# Mutating an antibody Fv against ribosomal protein uL18

The starting design is an antibody Fv that sits on bacterial uL18, a protein of the large ribosomal subunit. Heavy CDR2 lies across the target's strands, while heavy CDR1, heavy CDR3 and light CDR3 meet neighbouring loops.

Target: MIKRTDRKEGRSKRHRRVRVNVSGTSERPRLAVYRSLNHLYAQVIDDGASKTVAAASTVELKAKGNGMSEAAQVGKQIAAKAKAAGVNRVVFDRGGFLYHGRIKALADAAREAGLEF

Starting design: VH: EVQLVQSGAEVKKPGSSVKVSCKASGYTITGYGIHWVRQAPGQGLEWIGEIAANINLTKYNQKFKDRATLTVDKSTSTAYMELSSLRSEDTAVYYCARQDQDNDENLHAVWGQGTLVTVSS VL: DIQMTQSPSSVSASVGDRVTITCKASQSISDDLAWYQQKPGKSPKLLIYKVGNLASGVPSRFSDSGSGTDFTLTISSLQPEDFATYFCQQYKSYPLTFGGGTKVEIK

In silico complex, binder last:
């Protein structure tokens, strides 16, 4: 069913997967992202306290699309919410997703809004 | 070789609970969402819920929210689905599945082999 | 909840036949639809998603069409390995819901 090991091209795409467990603290929380079939989620998480400091998503924004523009809106919103909660620096956790496309657009917008990482 | 390997078949009495495991190999489970789906004998598919451990997201089909619990053990790369207060109509094959979109270009899906849960008195 | 209604519930066909399966949503799902193939005793296999997007390794004889509420899956020339049950699934909104299935049988 699944073609995780087909041809070198397939392995090259999978090579981009995150293999590092990223953890955040109260001083530098984790900006984590998750891309479902229809939605993009971002959260700022203090892993030491098991607490979500801020959250934004295309669901919350009631976005009509899930493209590059909507990803940037999520990035801007998560940065604004994090800064309102007193968080200026994060560690970025892209999960198993490539740093490309919508994930990159989210991250770039968060940086432009003043979140350091 | 990404795989989802589920725990073995179970026979349960009404009123009890079952906990089905789904072990991921070939990748880190915290990087992806895991869906749980069931199929009663000769019937269609029914979505139970979704868990994305890296962002602490859990979504449940309202039908199951009072009885189903989805968790992930990050240290063992294992997802769990627990269903309580079992009834005969809960007899089904339970699947875990991971769905992701590879680089915005492809939808990719991995399903576990299924776990038969039989509820009989 | 969005109800997904599949028809027919079964179809008898011969190798080489064109097979068409329909799926109707109780409200608009835009193009947020997936099709699955399932053989007896096996897990479902993704065929098509987001109307028109074949999953990796799926033969070109499989296609779908539709938008909004009315969708079709077409197998242009049925092969022996295509005898299976087919399900549609919407992913526009929670909860995710499936059609009742269409069994494609040998005539």
């Amino acid at each position: 069913m699944i073609k995780r090991t087909d041809r070198k091209e397939g392995r090259s795409k999978r090579h981009r997967r995150v293999r590092v467990n990223v953890s955040g603290t109260s001083e530098r929380p984790r900006l984590a992202v998750y891309r479902s079939l229809n939605h993009l989620y971002a959260q700022v998480i203090d892993d030491g306290a098991s607490k979500t400091v801020a959250a934004a998503s295309t669901v919350e924004l009631k976005a009509k699309g899930n493209g590059m523009s909507e990803a940037a809106q999520v990035g801007k919103q998560i940065a604004a919410k994090a800064k309102a909660a007193g968080v200026n620096r994060v560690v970025f956790d892209r999960g198993g997703f490539l740093y490309h496309g919508r994930i990159k657009a989210l991250a770039d917008a968060a940086r432009e809004a003043g979140l350091e990482f | 070789e990404v795989q989802l390997v589920q725990s073995g078949a179970e026979v349960k009495k009404p009123g009890s609970s079952v906990k089905v495991s789904c072990k991921a190999s070939g990748y880190t489970i915290t990087g992806y969402g895991i869906h749980w789906v069931r199929q009663a004998p000769g019937q269609g598919l029914e979505w139970i819920g979704e868990i994305a451990a890296n962002i602490n997201l859990t979504k449940y089909n309202q039908k199951f929210k009072d009885r189903a619990t989805l968790t992930v053990d990050k240290s063992t790369s294992t997802a769990y689905m627990e269903l309580s207060s079992l009834r005969s109509e809960d007899t089904a094959v339970y699947y875990c599945a991971r769905q992701d979109q590879d680089n915005d270009e492809n939808l990719h899906a991995v399903w576990g082999q299924g776990t038969l849960v039989t509820v009989s008195s | 909840d969005i109800q997904m209604t599949q028809s027919p519930s079964s179809v008898s066909a011969s190798v080489g036949d064109r097979v068409t399966i329909t799926c109707k949503a109780s409200q608009s799902i835009s193009d947020d639809l997936a099709w699955y193939q399932q053989k007896p005793g096996k897990s479902p296999k993704l065929l098509i998603y987001k109307v028109g997007n074949l999953a990796s390794g799926v033969p070109s004889r499989f296609s779908d069409s539709g938008s909004g509420t009315d969708f079709t899956l077409t197998i242009s020339s049925l092969q022996p390995e295509d005898f299976a049950t087919y399900f549609c699934q919407q992913y526009k909104s929670y909860p995710l819901t499936f059609g009742g299935g269409t069994k494609v049988e040998i005539k």

All structures and binding effects here are computed predictions, not measurements. Numbering is sequential along each chain. Antibody residues are marked heavy or light, and all others belong to the target.

## Design 1: heavy D102→E, N103→E and E105→D

Heavy N103 hydrogen-bonds to target H100, while heavy D102 and E105 have no steady partners. True or false: these three mutations would boost affinity?

Prediction: False; affinity stays about level. Heavy E103 and D105 form salt bridges with target R102 and R11, respectively, but the pose shifts and heavy D104 loses its own bridge to R102. The gains and losses may cancel.

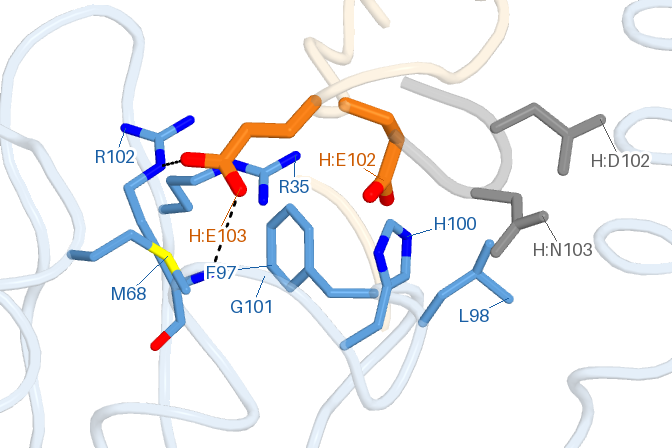
Heavy N103→E and D102→E near target H100 and R102, with old side chains gray, new ones orange and target residues blue. Each close-up shows one of several predicted models, with close polar atoms joined by dashes; the description keeps to bonds found in a majority of the models.

## Design 2: light K92→Q

Light K92 grazes target N38 and H39. How does a neutral glutamine affect the thermodynamic favourability of binding?

Prediction: It is essentially unaffected. Despite a shifted pose, glutamine grazes the same residues, suggesting that the charge contributes little.

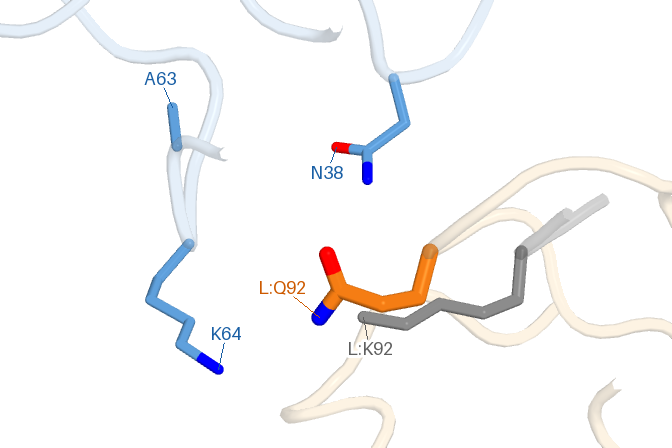
Light K92→Q near target N38, A63 and K64.

## Design 3: heavy Y32→F, G33→K and L107→R

Heavy Y32 rests on target G96 and hydrogen-bonds to its backbone, heavy G33 brushes Y34, and heavy L107 leans on L37. If the starting design acquires all three mutations, which way does binding move?

Prediction: Downward, most likely. No reliable pose emerges, so contacts cannot explain the loss. Two added positive charges may suit this arginine-rich surface poorly.

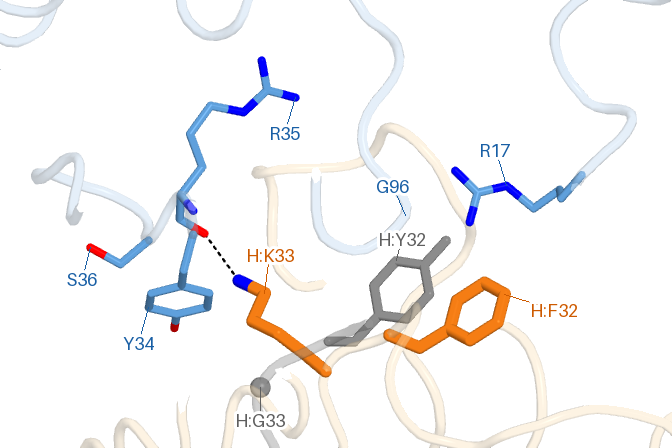
Heavy Y32→F and G33→K near target Y34, R35 and G96.

## Design 4: heavy H108→R

Heavy H108, in CDR3, just reaches target K3. Is arginine's effect on affinity positive, negative or null?

Prediction: Roughly null. Arginine finds no lasting partner. The pose shifts and contacts with target V33 and H100 lapse, apparently at little cost.

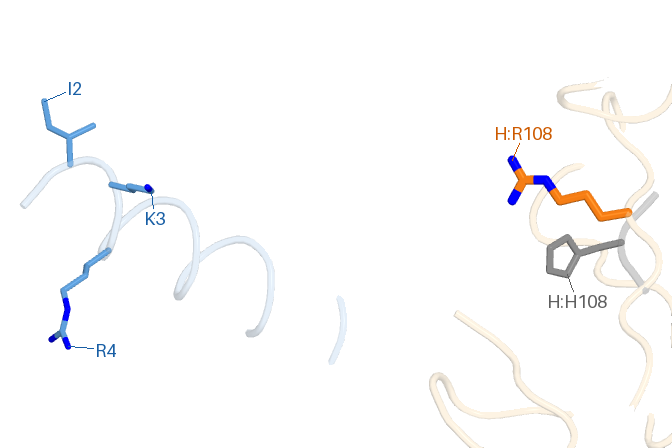
Heavy H108→R near target I2, K3 and R4.

## Design 5: light Y91→F

Light Y91 lies against target L37 and N38, and its backbone hydrogen-bonds to N38. In which direction, if any, does removing its hydroxyl change binding?

Prediction: No clear change. The pose shifts and the N38 contacts disappear, but the ring still covers L37, so the hydroxyl seems dispensable. The starting design remains the best design so far.

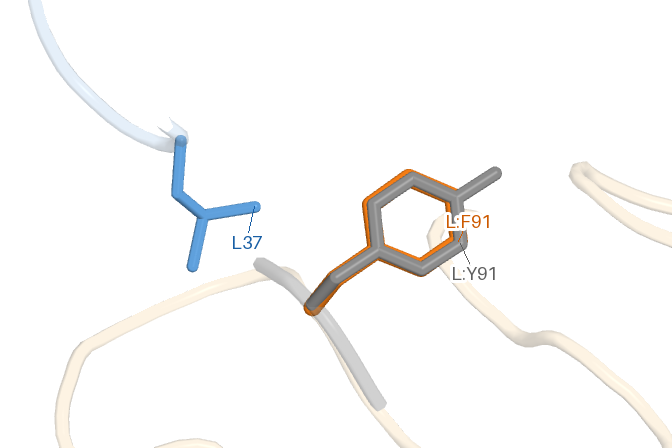
Light Y91→F beside target L37.

## Design 6: heavy L57→F, heavy N106→V and light Y94→D

Heavy L57, in CDR2, sits against target Y34 and Y41. Heavy N106 has no steady contact, and light Y94 skims Y41. True or false: these mutations would boost affinity?

Prediction: True; affinity rises greatly, and all three are carried forward. Heavy F57 meets both tyrosines, heavy V106 presses on target R35, and light D94 makes no stable contact. In the shifted pose, heavy T28, T30 and I55 reach target R19, N21 and I45, respectively, though a few other contacts lapse. Better aromatic and nonpolar packing may explain the gain, but no single mutation can be credited.

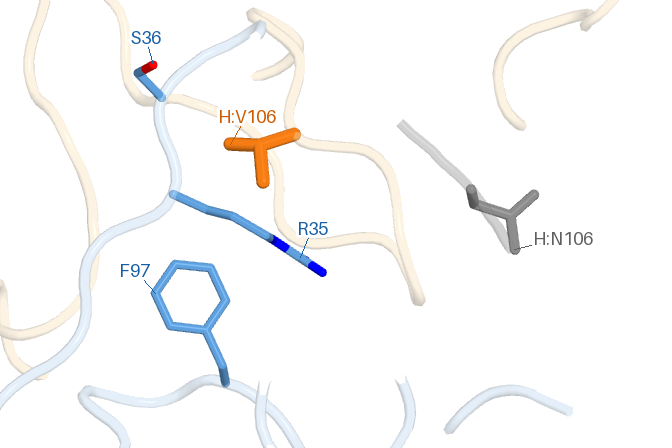
Heavy N106→V near target R35, S36 and F97.

## Design 7: heavy Y32→D, heavy G33→S and light Y91→R

In the best design so far, heavy Y32 brushes target Y34 and G96, heavy G33 brushes Y34, and light Y91 rests on L37. How do these mutations affect the favourability of binding?

Prediction: It goes down. Heavy D32 forms a salt bridge with target R19, heavy S33 meets Y34, and light R91 stays on L37. However, hydrogen bonds to target R19, N21 and Y41 vanish elsewhere, which may outweigh the additions.

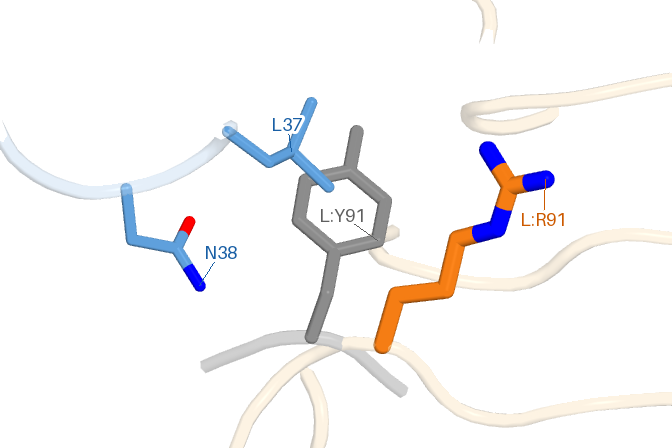
Light Y91→R beside target L37 and N38.

## Design 8: light K92→N

Light K92 now only skims target N38. If the best design so far acquires asparagine here, where does binding move?

Prediction: Probably nowhere. Asparagine skims N38 too, and although the pose shifts and sheds some contacts, this side chain again seems to matter little.

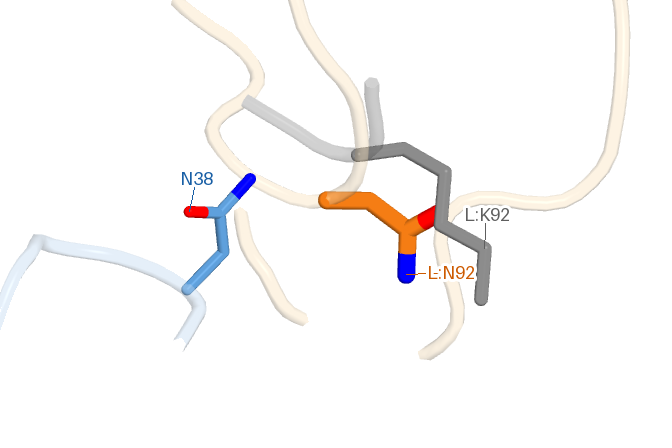
Light K92→N beside target N38.

## Design 9: heavy N54→D, Q101→I and L107→F

Heavy N54 hydrogen-bonds to target R30 through its own backbone, and also bonds to the backbone of V33. Heavy Q101 rests on F97, while heavy L107 now lacks a steady partner. Is the combined effect on affinity positive, negative or null?

Prediction: Strongly negative. There is no dependable pose to inspect. Aspartate lacks asparagine's side-chain hydrogen-bond donor and might lose the V33 link, but the other mutations could also be responsible.

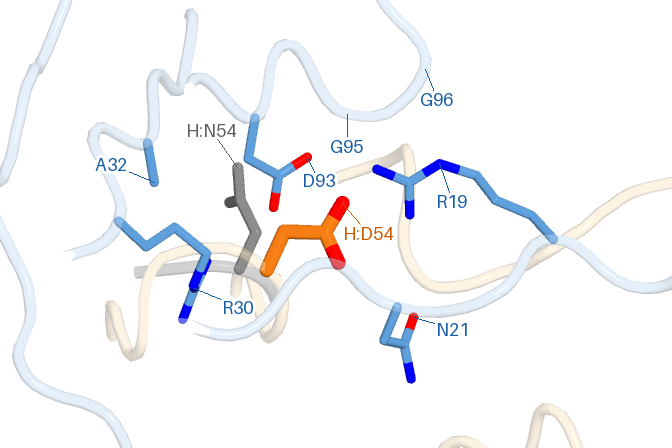
Heavy N54→D near target R30, A32 and D93.

## Design 10: heavy G33→M, N54→Y and H108→T

Heavy G33 grazes target Y34, heavy N54 links R30 and V33, and heavy H108 now lies on L37. Which direction does binding take in this variant?

Prediction: Sharply downward. No trustworthy pose is found. Bulky methionine and tyrosine may crowd the target's strands, though neither is tested alone.

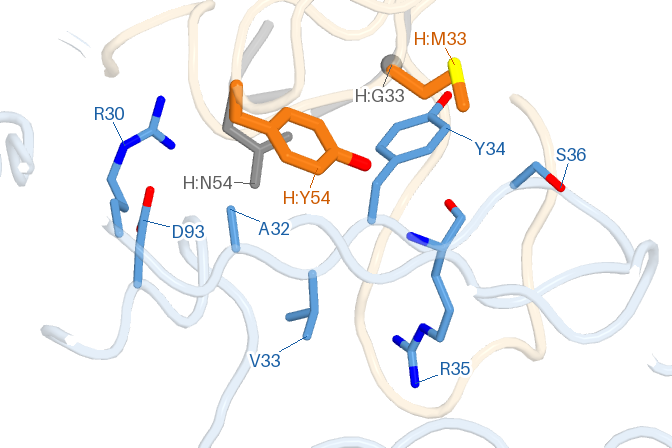
Heavy N54→Y and G33→M near target R30, V33 and Y34.

## Design 11: heavy N54→H, Q99→N and Q101→E

Heavy Q99 lies against target Y34 and S36, hydrogen-bonding to Y34 and the R35 backbone. Heavy N54 holds R30 and V33, and heavy Q101 touches F97. True or false: these mutations would boost affinity?

Prediction: False; affinity falls. Heavy H54 keeps the hydrogen bonds, but heavy N99 and E101 have no steady contacts, and the shifted CDR2 loses contacts with target Q43, I45 and T52. Asparagine may be too short to replace heavy Q99.

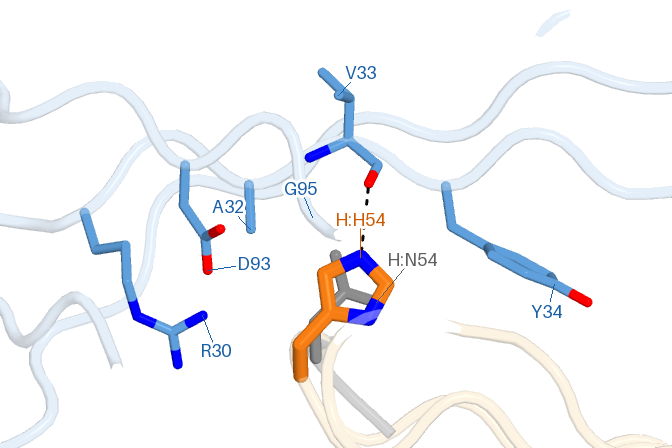
Heavy N54→H near target R30, V33 and Y34.

## Design 12: heavy Q101→E

Here heavy Q101, resting on target F97, is mutated alone. How is the favourability of binding affected?

Prediction: It goes up, and the mutation is kept. Glutamate hydrogen-bonds to target H100 and the L98 backbone, and its charge probably suits the nearby arginines. The loss in design 11 therefore likely involves the accompanying mutations.

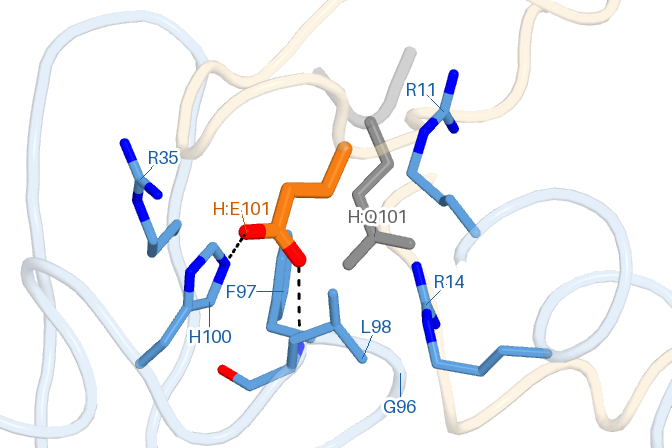
Heavy Q101→E near target R35, F97, L98 and H100.

## Design 13: heavy H108→I

Heavy H108 lies against target L37. If the best design so far acquires isoleucine here, which way does binding move?

Prediction: Upward, most likely, so the mutation is carried forward. Isoleucine keeps the contact and is plausibly a better nonpolar match for leucine. The backbones of light Y91 and K92 gain hydrogen bonds to target N38, and heavy G31 switches its backbone bond from target G96 to G95.

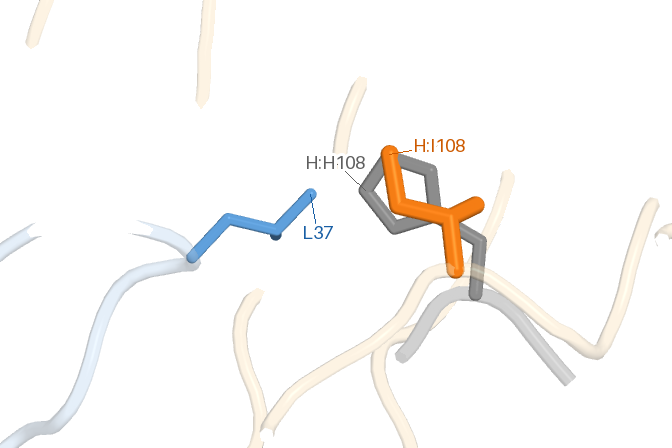
Heavy H108→I beside target L37.

## Design 14: heavy A52→T

Heavy A52, in CDR2, sits against target Y34. Is threonine's effect on affinity positive, negative or null?

Prediction: Strongly negative. No convincing pose remains to show why, but a branched side chain probably overfills the space beside the tyrosine.

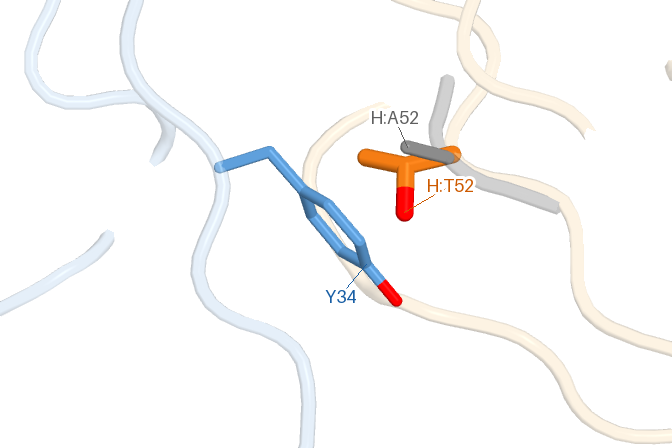
Heavy A52→T beside target Y34.

## Design 15: heavy N56→L

Heavy N56 hydrogen-bonds through its backbone to target Q43. In which direction, if any, does leucine change binding?

Prediction: No clear change, so asparagine stays. The bond survives, presumably because it needs no particular side chain, although light Y91 loses its bond to target N38.

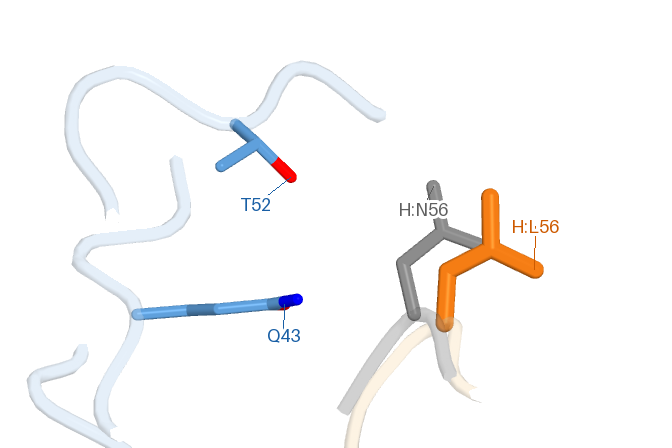
Heavy N56→L near target Q43 and T52.

## The resulting antibody

Design 13 is the best overall, with far better predicted binding than the start. It carries heavy L57→F, Q101→E, N106→V and H108→I, plus light Y94→D.

Final design: VH: EVQLVQSGAEVKKPGSSVKVSCKASGYTITGYGIHWVRQAPGQGLEWIGEIAANINFTKYNQKFKDRATLTVDKSTSTAYMELSSLRSEDTAVYYCARQDEDNDEVLIAVWGQGTLVTVSS VL: DIQMTQSPSSVSASVGDRVTITCKASQSISDDLAWYQQKPGKSPKLLIYKVGNLASGVPSRFSDSGSGTDFTLTISSLQPEDFATYFCQQYKSDPLTFGGGTKVEIK

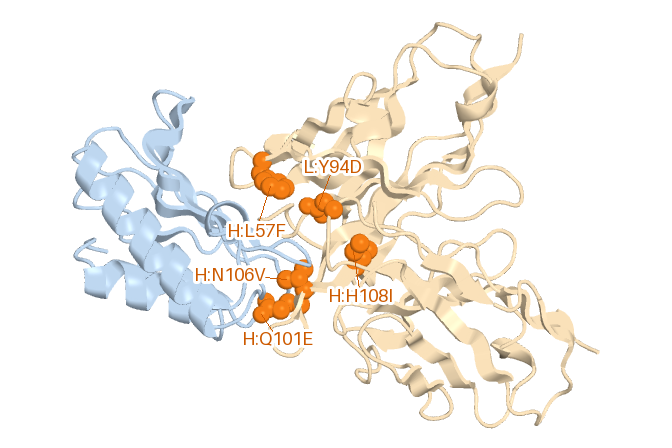
The whole final complex, with the target pale blue, the antibody pale orange and side chains that differ from the start as orange spheres.

## What uL18 wants from a binder

On the target's strands, the predictions favour a close fit around Y34 and Y41: small heavy A52, nonpolar heavy I55 and F57, and hydrogen-bonding heavy E50, N54 and Q99. Around target L37, they favour hydrophobic cover from heavy I108, alongside heavy V106 and the ring of light Y91. Near target R35, H100 and R102, they favour well-placed acids, with heavy E101 joining heavy D104 and E105, although extra negative charge does not always help.

Light K92 and heavy N56 contribute largely through their backbones and tolerate the replacements tried. The clearest thing to avoid is extra bulk at heavy A52. Replacing heavy G33 or N54, or shortening heavy Q99, also looks unfavourable, though that evidence comes only from combined mutations.